Student: The target is glutamate-ammonia-ligase adenylyltransferase from Betaproteobacteria.
Target sequence: MRQKMLDGHPNNSELFDLKHDRGGIVDVEFIVQYLLLAHAARYPQLADNIGNLALLKRAGELGLIPGELASRVAEAYRDYRRLQHTMRLQGSEKARVPTGEIATHAEAVQALWQQVFTAGS
Starting binder sequence: SEEEEEEEEEEFLKIIEKDMKEMAKLKKALVKSGSSKGVSPKKVHKFIQRAIKNREEFYEYLDESQ

Predicted starting complex, target first:
Amino acid sequence: MRQKMLDGHPNNSELFDLKHDRGGIVDVEFIVQYLLLAHAARYPQLADNIGNLALLKRAGELGLIPGELASRVAEAYRDYRRLQHTMRLQGSEKARVPTGEIATHAEAVQALWQQVFTAGS
Amino acid sequence: SEEEEEEEEEEFLKIIEKDMKEMAKLKKALVKSGSSKGVSPKKVHKFIQRAIKNREEFYEYLDESQ
């Protein structure tokens, strides 16, 4: 019965909440904040007054995270923020987009989350 | 019920938003000091661990709610 209702009912899984859904903006910011707090004592250049995109790139360059994942997550964050700002200018308080538009981005963020917070999975 | 699920989701989102505000404050404090010496590393690590746990509990809620 639950399967049948989900098949015949529009569900929220077709829309991705750019901020709150798994692999969205909140997760990128958690990763960035963690990397800064965990590594700034050893790598002071992380504590410069820089944005999240630059911090991701530096973490990749320092070998704290894989460079390819750093680049993919930085792209995801940039696109999420662009979409969020565009929708806010249009008056939307909740920025949700079709999941297919950002699925690859969300996958990259989830992969980095697992690598940073869930060792040996 | 649907009303109980909406209240539960709102409670998770409020906690996450509070954690995001605190992380922004910690980031600003760390950047201003230029090192962890101006920020208590032990308290920061404890906060980050709690914030991650709160986020993961929300994931579990979302998985169970779908």
């Amino acid at each position: 019965m639950r399967q049948k209702m989900l098949d015949g009912h529009p569900n929220n899984s077709e829309l991705f909440d750019l901020k709150h859904d798994r692999g969205g903006i909140v997760d990128v910011e958690f990763i960035v904040q963690y990397l800064l707090l965990a590594h700034a004592a050893r790598y002071p250049q992380l504590a410069d007054n820089i944005g999240n995109l630059a911090l991701l790139k530096r973490a990749g360059e320092l070998g704290l995270i894989p460079g390819e994942l750093a680049s993919r997550v930085a792209e995801a964050y940039r696109d999420y923020r662009r979409l969020q700002h565009t929708m806010r200018l249009q008056g939307s308080e909740k920025a949700r987009v079709p999941t297919g538009e950002i699925a690859t981005h969300a996958e990259a963020v989830q992969a980095l989350w697992q690598q940073v917070f869930t060792a040996g999975s | 019920s649907e009303e109980e699920e909406e209240e539960e989701e709102e409670e998770f989102l409020k906690i996450i938003e509070k954690d995001m505000k605190e992380m922004a404050k910690l980031k600003k404090a760390l950047v201003k000091s230029g090192s962890s010496k101006g920020v208590s590393p032990k308290k920061v690590h404890k906060f980050i661990q709690r914030a991650i746990k709160n986020r993961e509990e929300f994931y579990e809620y979302l998985d169970e709610s779908q």
The complex structures, and the binding outcomes judged from them, are all computed, not measured. Take the mutant L30P, in helix 1 of the binder. How does it compare with the starting design?

Tutor: Its predicted affinity is lower, so the starting design remains the working design. There, the binder's L30 packs against L37 and A40 of the target, both nonpolar. With proline in its place, the model no longer settles on a reliable position for the residue, so no replacement contacts can be named. A likely reason is that proline fits poorly in the middle of a helix, which would disturb the neighbours as well as the side chain itself.

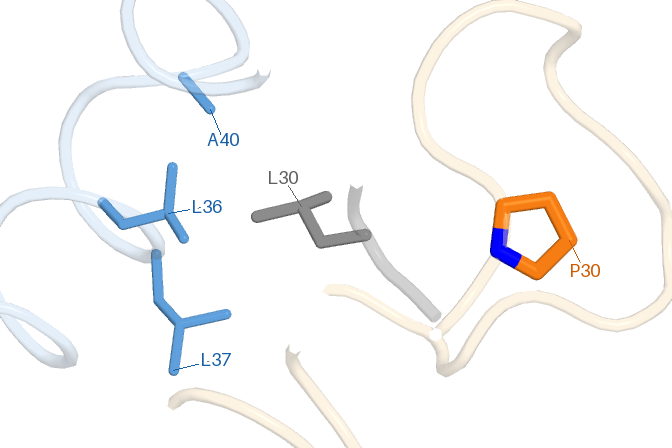
Close-up of L30P laid onto the earlier design's pose, near the target's L36, L37 and A40; the old side chain is gray, the new one orange and the target's residues blue. Dashes in these pictures mark polar contacts in a single prediction; a bond that most other predictions lack is treated as absent in the text.

Student: Now L30A/F58R. Alanine is nonpolar and suits a helix, while F58R puts a positive charge in helix 2. What does the pair do?

Tutor: Predicted affinity is lower here too, and neither replacement is kept. L30 is the residue that covers L37 and A40, and the binder's F58 rests on the target's H20. In the mutant, neither new side chain has a dependable placement. Alanine is much smaller than leucine and arginine is charged where phenylalanine was nonpolar, so either could plausibly cost contact. Because they were changed together, the loss can't be assigned to one of them.

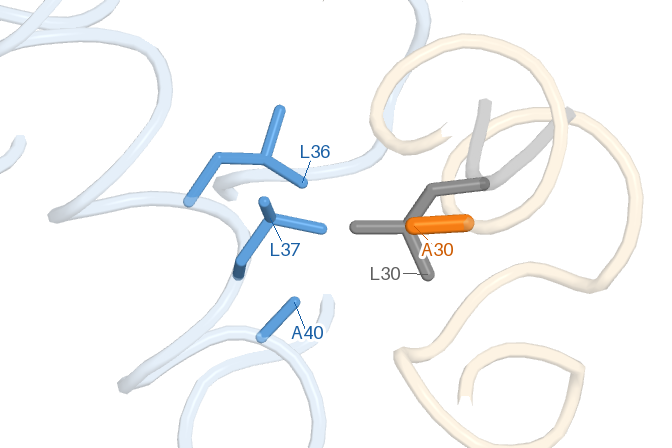
Close-up of L30A, with the target's L36, L37 and A40.

Student: What about E17F/I52Y? One replacement is in each helix, and both bring in an aromatic ring.

Tutor: Predicted affinity is much lower, and the working design is unchanged. Before the change, the binder's E17 only grazes K19 and H20 of the target, while its I52 packs on F117. Afterwards neither aromatic residue is placed with confidence. Tyrosine is larger than isoleucine and carries a polar hydroxyl, so it may not fit the space beside F117, but E17F changes at the same time and could be responsible instead.

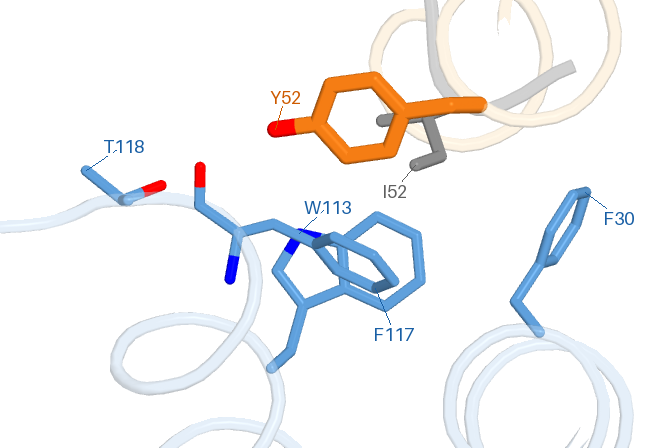
Close-up of I52Y laid onto the earlier design's pose, with the target's F30, W113, F117 and T118.

Student: S36G is in the loop between the helices. Does removing that small side chain matter?

Tutor: Hardly: predicted affinity is about the same, and serine stays in the working design. S36 makes only a faint contact with the target's A41, and G36 makes no lasting one. Elsewhere, the binder's L30 picks up contact with A47. Since the serine contributed so little to begin with, a near-neutral result is unsurprising.

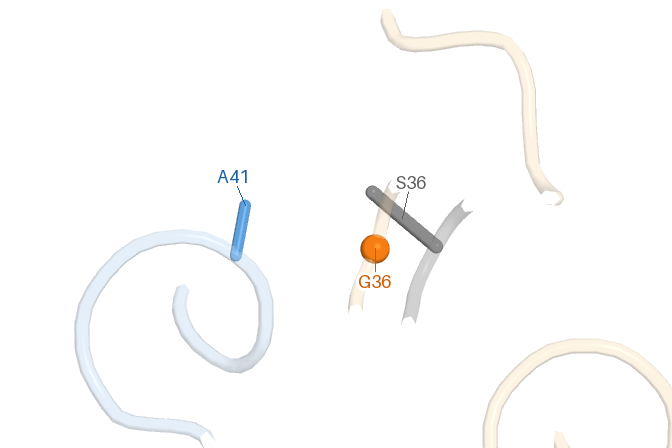
Close-up of S36G, beside the target's A41.

Student: Consider L30I/R55S. The first swaps one nonpolar side chain for another of the same size; the second shortens a charged residue in helix 2.

Tutor: This mutant's predicted affinity is much lower, and it is set aside. The binder's R55 is busy in the working design: it hydrogen-bonds to the backbone of H20 and D21, forms a salt bridge with D27, and packs on V26, F30 and W113, all on the target. Neither S55 nor I30 is placed confidently in the mutant. Serine has no charge to pair with D27 and is far shorter than arginine, which probably hurts. Still, L30I is present too, so its share is unknown.

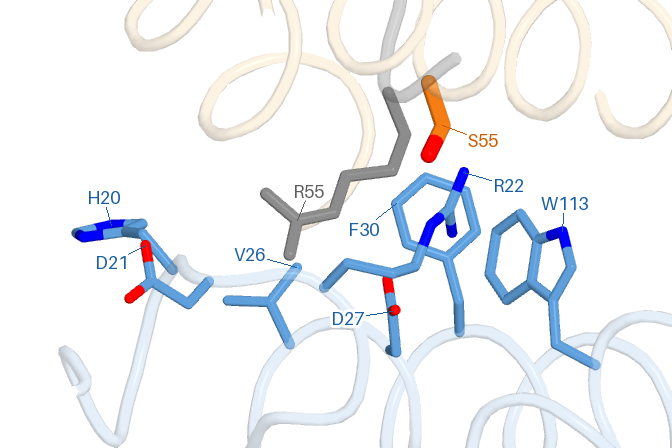
Close-up of R55S, with the target's H20, D21, R22, V26, D27, F30 and W113.

Student: F58A changes F58 on its own, trimming the ring to a methyl group. What happens?

Tutor: Predicted affinity is lower, so F58 stays. The phenylalanine packs on the target's H20, and alanine has no lasting contact with the target. The whole pose also shifts, and the binder's E56 gains a hydrogen bond to W113, which evidently doesn't make up the difference. The simplest inference is that alanine is too small to reach H20. Unlike L30A/F58R, this mutant does isolate position 58.

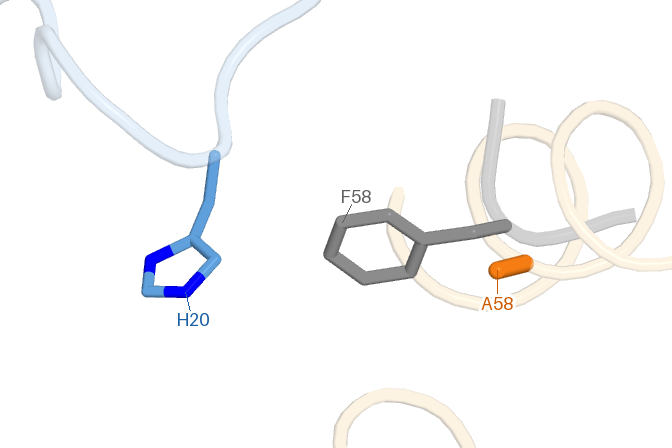
Close-up of F58A, beside the target's H20.

Student: M23L/D63Q trades one nonpolar side chain for another in helix 1 and removes a negative charge near the end of helix 2. Which way does it go?

Tutor: Neither way, really: predicted affinity is about the same, and the working design keeps M23 and D63. L23 still packs on the target's F30 and Q33, just as M23 did. D63 had a salt bridge with the target's R22, and the uncharged Q63 has no steady contact. The binder's Y59 also loses W113, while L30 gains A47. The salt bridge may therefore be worth little, although a small gain from one replacement could be hiding a small loss from the other.

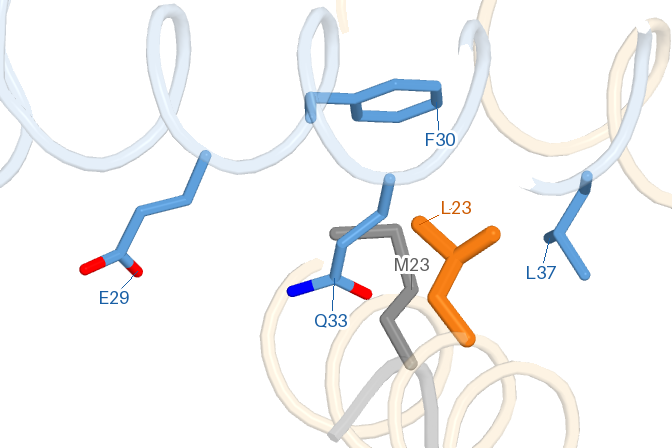
Close-up of M23L, with the target's E29, F30, Q33 and L37.

Student: A51N/R55H puts two replacements in helix 2, one turn apart. Histidine can still be polar and sometimes charged. Is that enough?

Tutor: Not in this pair, whose predicted affinity is much lower; both original residues stay. A51 packs on the target's F30, and R55 has its salt bridge with D27, its bonds to the backbone of H20 and D21, and its packing on V26, F30 and W113. Neither new residue has a trustworthy position. Asparagine is polar where a small nonpolar residue met F30, and histidine is shorter than arginine and less reliably charged. Either change could contribute, and the pair doesn't separate them.

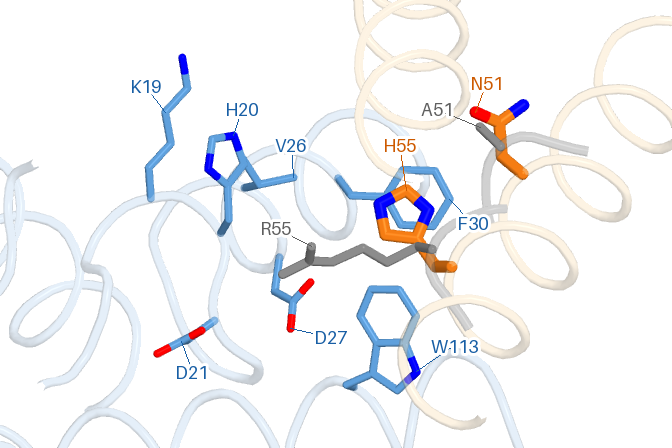
Close-up of A51N/R55H, with the target's K19, H20, D21, V26, D27, F30 and W113.

Student: I48L is a subtle one, in helix 2: the same atoms, branched differently. Does the model notice?

Tutor: It does. Predicted affinity is higher, and L48 is carried forward into the working design. I48 packs on the target's Y34; L48 keeps that contact and adds L37. The binder's I52 also comes to pack on Y34. The differently branched leucine seems to cover more of this nonpolar surface.

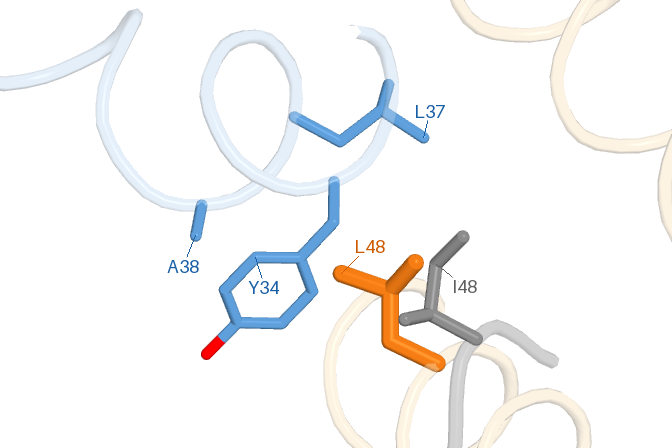
Close-up of I48L, with the target's Y34, L37 and A38.

Student: With L48 in place, look at Y61A, near the end of helix 2. It removes a large aromatic side chain.

Tutor: Predicted affinity is lower, so Y61 remains. The contacts don't really explain why. Y61 has no steady contact with the target, and neither does A61. The binder's Y59 does lose its packing on W113, but the same loss appeared in M23L/D63Q, where predicted affinity hardly moved. The cause stays open.

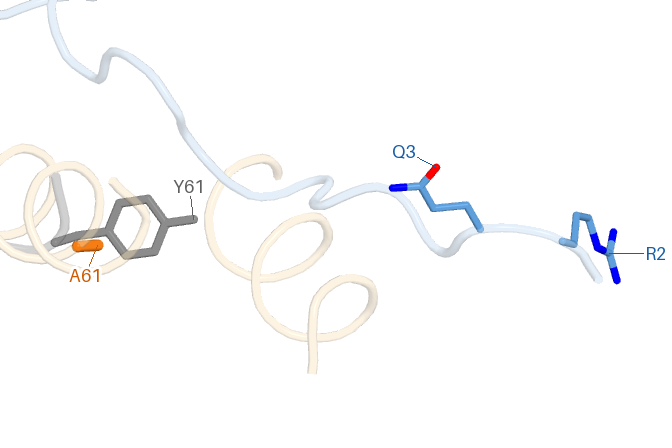
Close-up of Y61A, with the target's R2 and Q3.

Student: L30E returns to position 30, this time with a negative charge. The target has polar residues nearby, so could it find a partner?

Tutor: It finds none, and predicted affinity is lower; the working design keeps leucine. L30 packs on the target's L37, whereas E30 packs only on A40. Several contacts appear elsewhere: the binder's E17 forms a salt bridge with K19, K27 packs on Q33, and R55 hydrogen-bonds to the backbone of D21. Against that, M23 loses L37 and I52 loses Y34. A charged side chain is probably a poor match for a nonpolar patch, and the new polar contacts don't compensate.

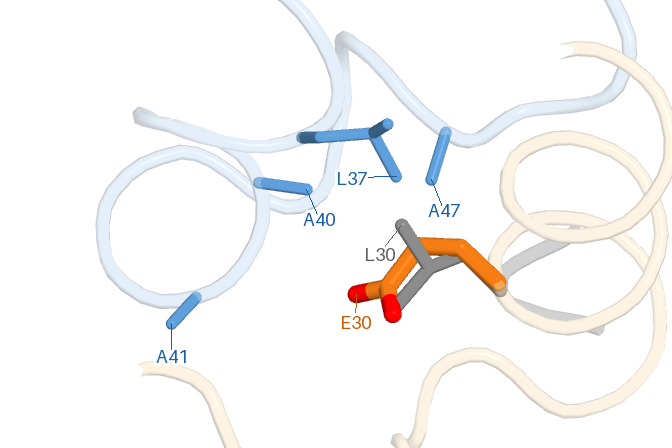
Close-up of L30E, with the target's L37, A40, A41 and A47.

Student: K27R/F58Y keeps the positive charge in helix 1 and the aromatic ring in helix 2. How does this mutant do?

Tutor: Predicted affinity is much higher, and both replacements, R27 and Y58, join L48 in the working design. K27 packs on the target's L36. R27 keeps that, adds Q33, and hydrogen-bonds to N52 and to the backbone of I50. Y58 touches H20 only lightly, as F58 did. Around them, M20 gains V26, L30 gains L36 and E56 gains a hydrogen bond to W113, while R55 loses V26. Arginine can form more hydrogen bonds than lysine, so R27 is the likelier source of the gain, but the pair doesn't prove it.

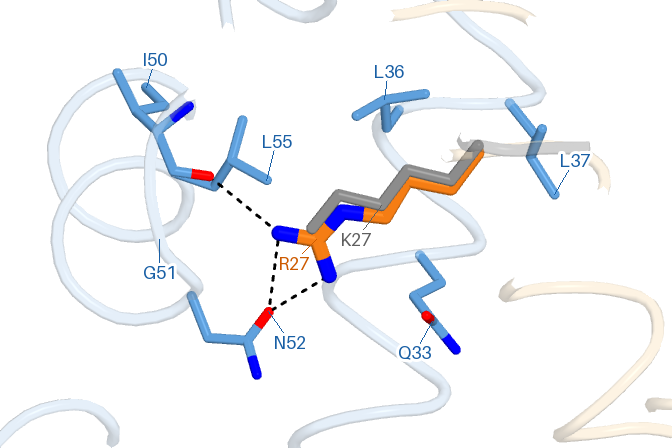
Close-up of K27R, with the target's Q33, L36, L37, I50, G51, N52 and L55.

Student: M23L has appeared before, alongside D63Q. What does it do alone in this newer working design?

Tutor: Predicted affinity is much lower, so methionine stays. M23 now packs on the target's F30, Q33 and L37, and L23 keeps only the first two. I52 also loses Y34 and E56 loses its bond to W113, although V44 gains L37, R55 gains V26 and Y58 packs more firmly on H20. Methionine's longer side chain may be what reaches L37. That would fit the earlier mutant, where M23 had no L37 contact to lose, but the size of the drop is more than these contacts clearly explain.

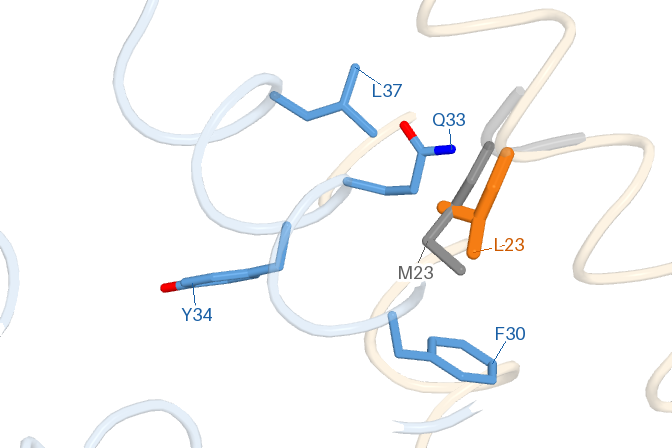
Close-up of M23L, with the target's F30, Q33, Y34 and L37.

Student: Y59G strips the side chain from a residue in helix 2. What becomes of that spot?

Tutor: It weakens: predicted affinity is lower, and Y59 is kept. The tyrosine packs on the target's R22, D27 and W113 and hydrogen-bonds to D27. Glycine retains only a hydrogen bond from its own backbone to R22. With no side chain, it can't replace the rest, which probably accounts for the loss.

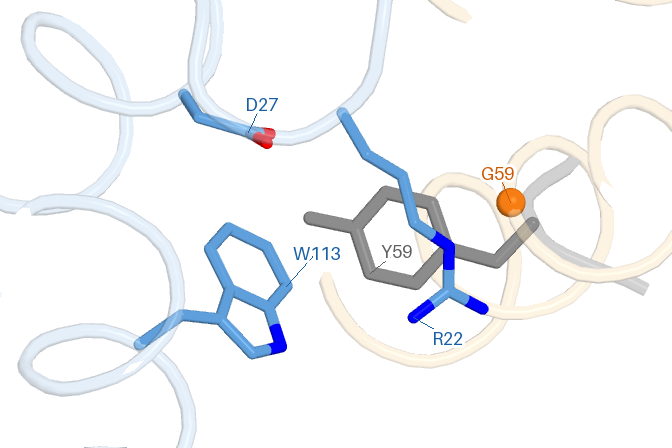
Close-up of Y59G, with the target's R22, D27 and W113.

Student: R27K/Y59Q puts lysine back at 27 and leaves a polar, non-aromatic side chain at 59. Where does that land?

Tutor: At a much lower predicted affinity, so R27 and Y59 both stay. K27 keeps L36 and the hydrogen bond to the backbone of I50, but loses Q33 and N52. Q59 still packs on R22, but no longer meets D27 or W113. M20 also loses V26 and L30 loses L36, while V44 gains L37 and R55 gains V26. Glutamine lacks tyrosine's ring and lysine has fewer hydrogen-bonding groups than arginine, so both may contribute.

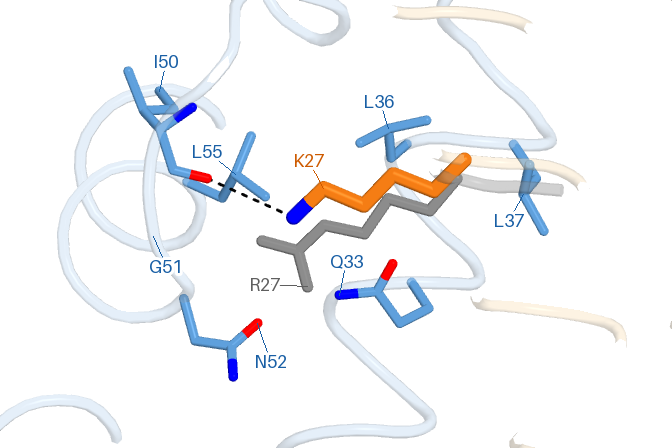
Close-up of R27K, with the target's Q33, L36, L37, I50, G51, N52 and L55.

Student: And R27Y/V44A, which exchanges a charge for a ring in helix 1 and trims a nonpolar residue in helix 2?

Tutor: Predicted affinity is much lower, and the working design stands. Y27 still packs on the target's L36, but Q33 and the hydrogen bonds to N52 and the I50 backbone are gone. V44 only brushed L37, and A44 has no steady contact. M20 loses V26, M23 loses L37 and V31 loses N49; R55 gains V26. Losing arginine's charge and hydrogen bonds looks the more costly change, though V44A can't be ruled out.

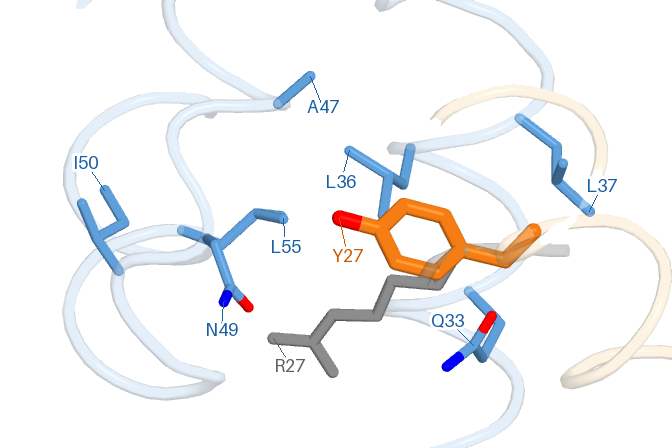
Close-up of R27Y, with the target's Q33, L36, L37, A47, N49, I50 and L55.

Student: So which design comes out best?

Tutor: The one carrying K27R, I48L and F58Y. Its predicted affinity is much higher than the starting design's, and its interface is modelled with confidence. Whether it binds in reality is unknown.
Final binder sequence: SEEEEEEEEEEFLKIIEKDMKEMAKLRKALVKSGSSKGVSPKKVHKFLQRAIKNREEYYEYLDESQ

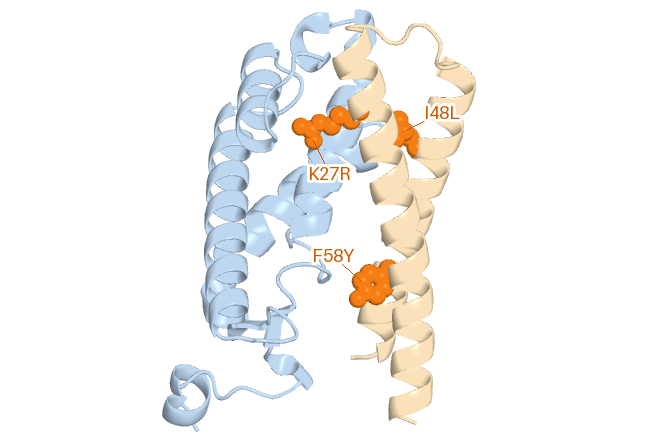
The whole final complex, with the target pale blue, the binder pale orange, and the side chains that differ from the start shown as orange spheres.

Student: What, then, does this target want from a binder?

Tutor: First, a nonpolar face for its F30, Y34, L36, L37 and A40. The predictions favor leucine at 30: proline and glutamate each did worse alone, and alanine and isoleucine did worse in pairs. They favor leucine over isoleucine at 48, and methionine at 23 once it reaches L37. Keeping A51 and I52 is sensible, though each was tested only alongside another replacement.

Second, a positive, hydrogen-bonding side chain at 27, beside Q33, I50 and N52. Arginine is favored there, but every test of it was paired.

Third, a mixed polar and aromatic edge near H20, R22, D27 and W113. Tyrosine at 59 suits it, and glycine doesn't. Arginine at 55 pairs with D27, and both mutants lacking it fell far, each with a second change. Position 58 appears to want an aromatic ring: alanine alone did worse, and tyrosine arrived with the large gain.

What to avoid is a charge or a helix-breaker against the nonpolar patch, and small side chains where a large one makes the contact. S36 seems free to change, and D63 perhaps is too. Y61 is a caution: it touches nothing steadily, yet replacing it still lowered predicted affinity.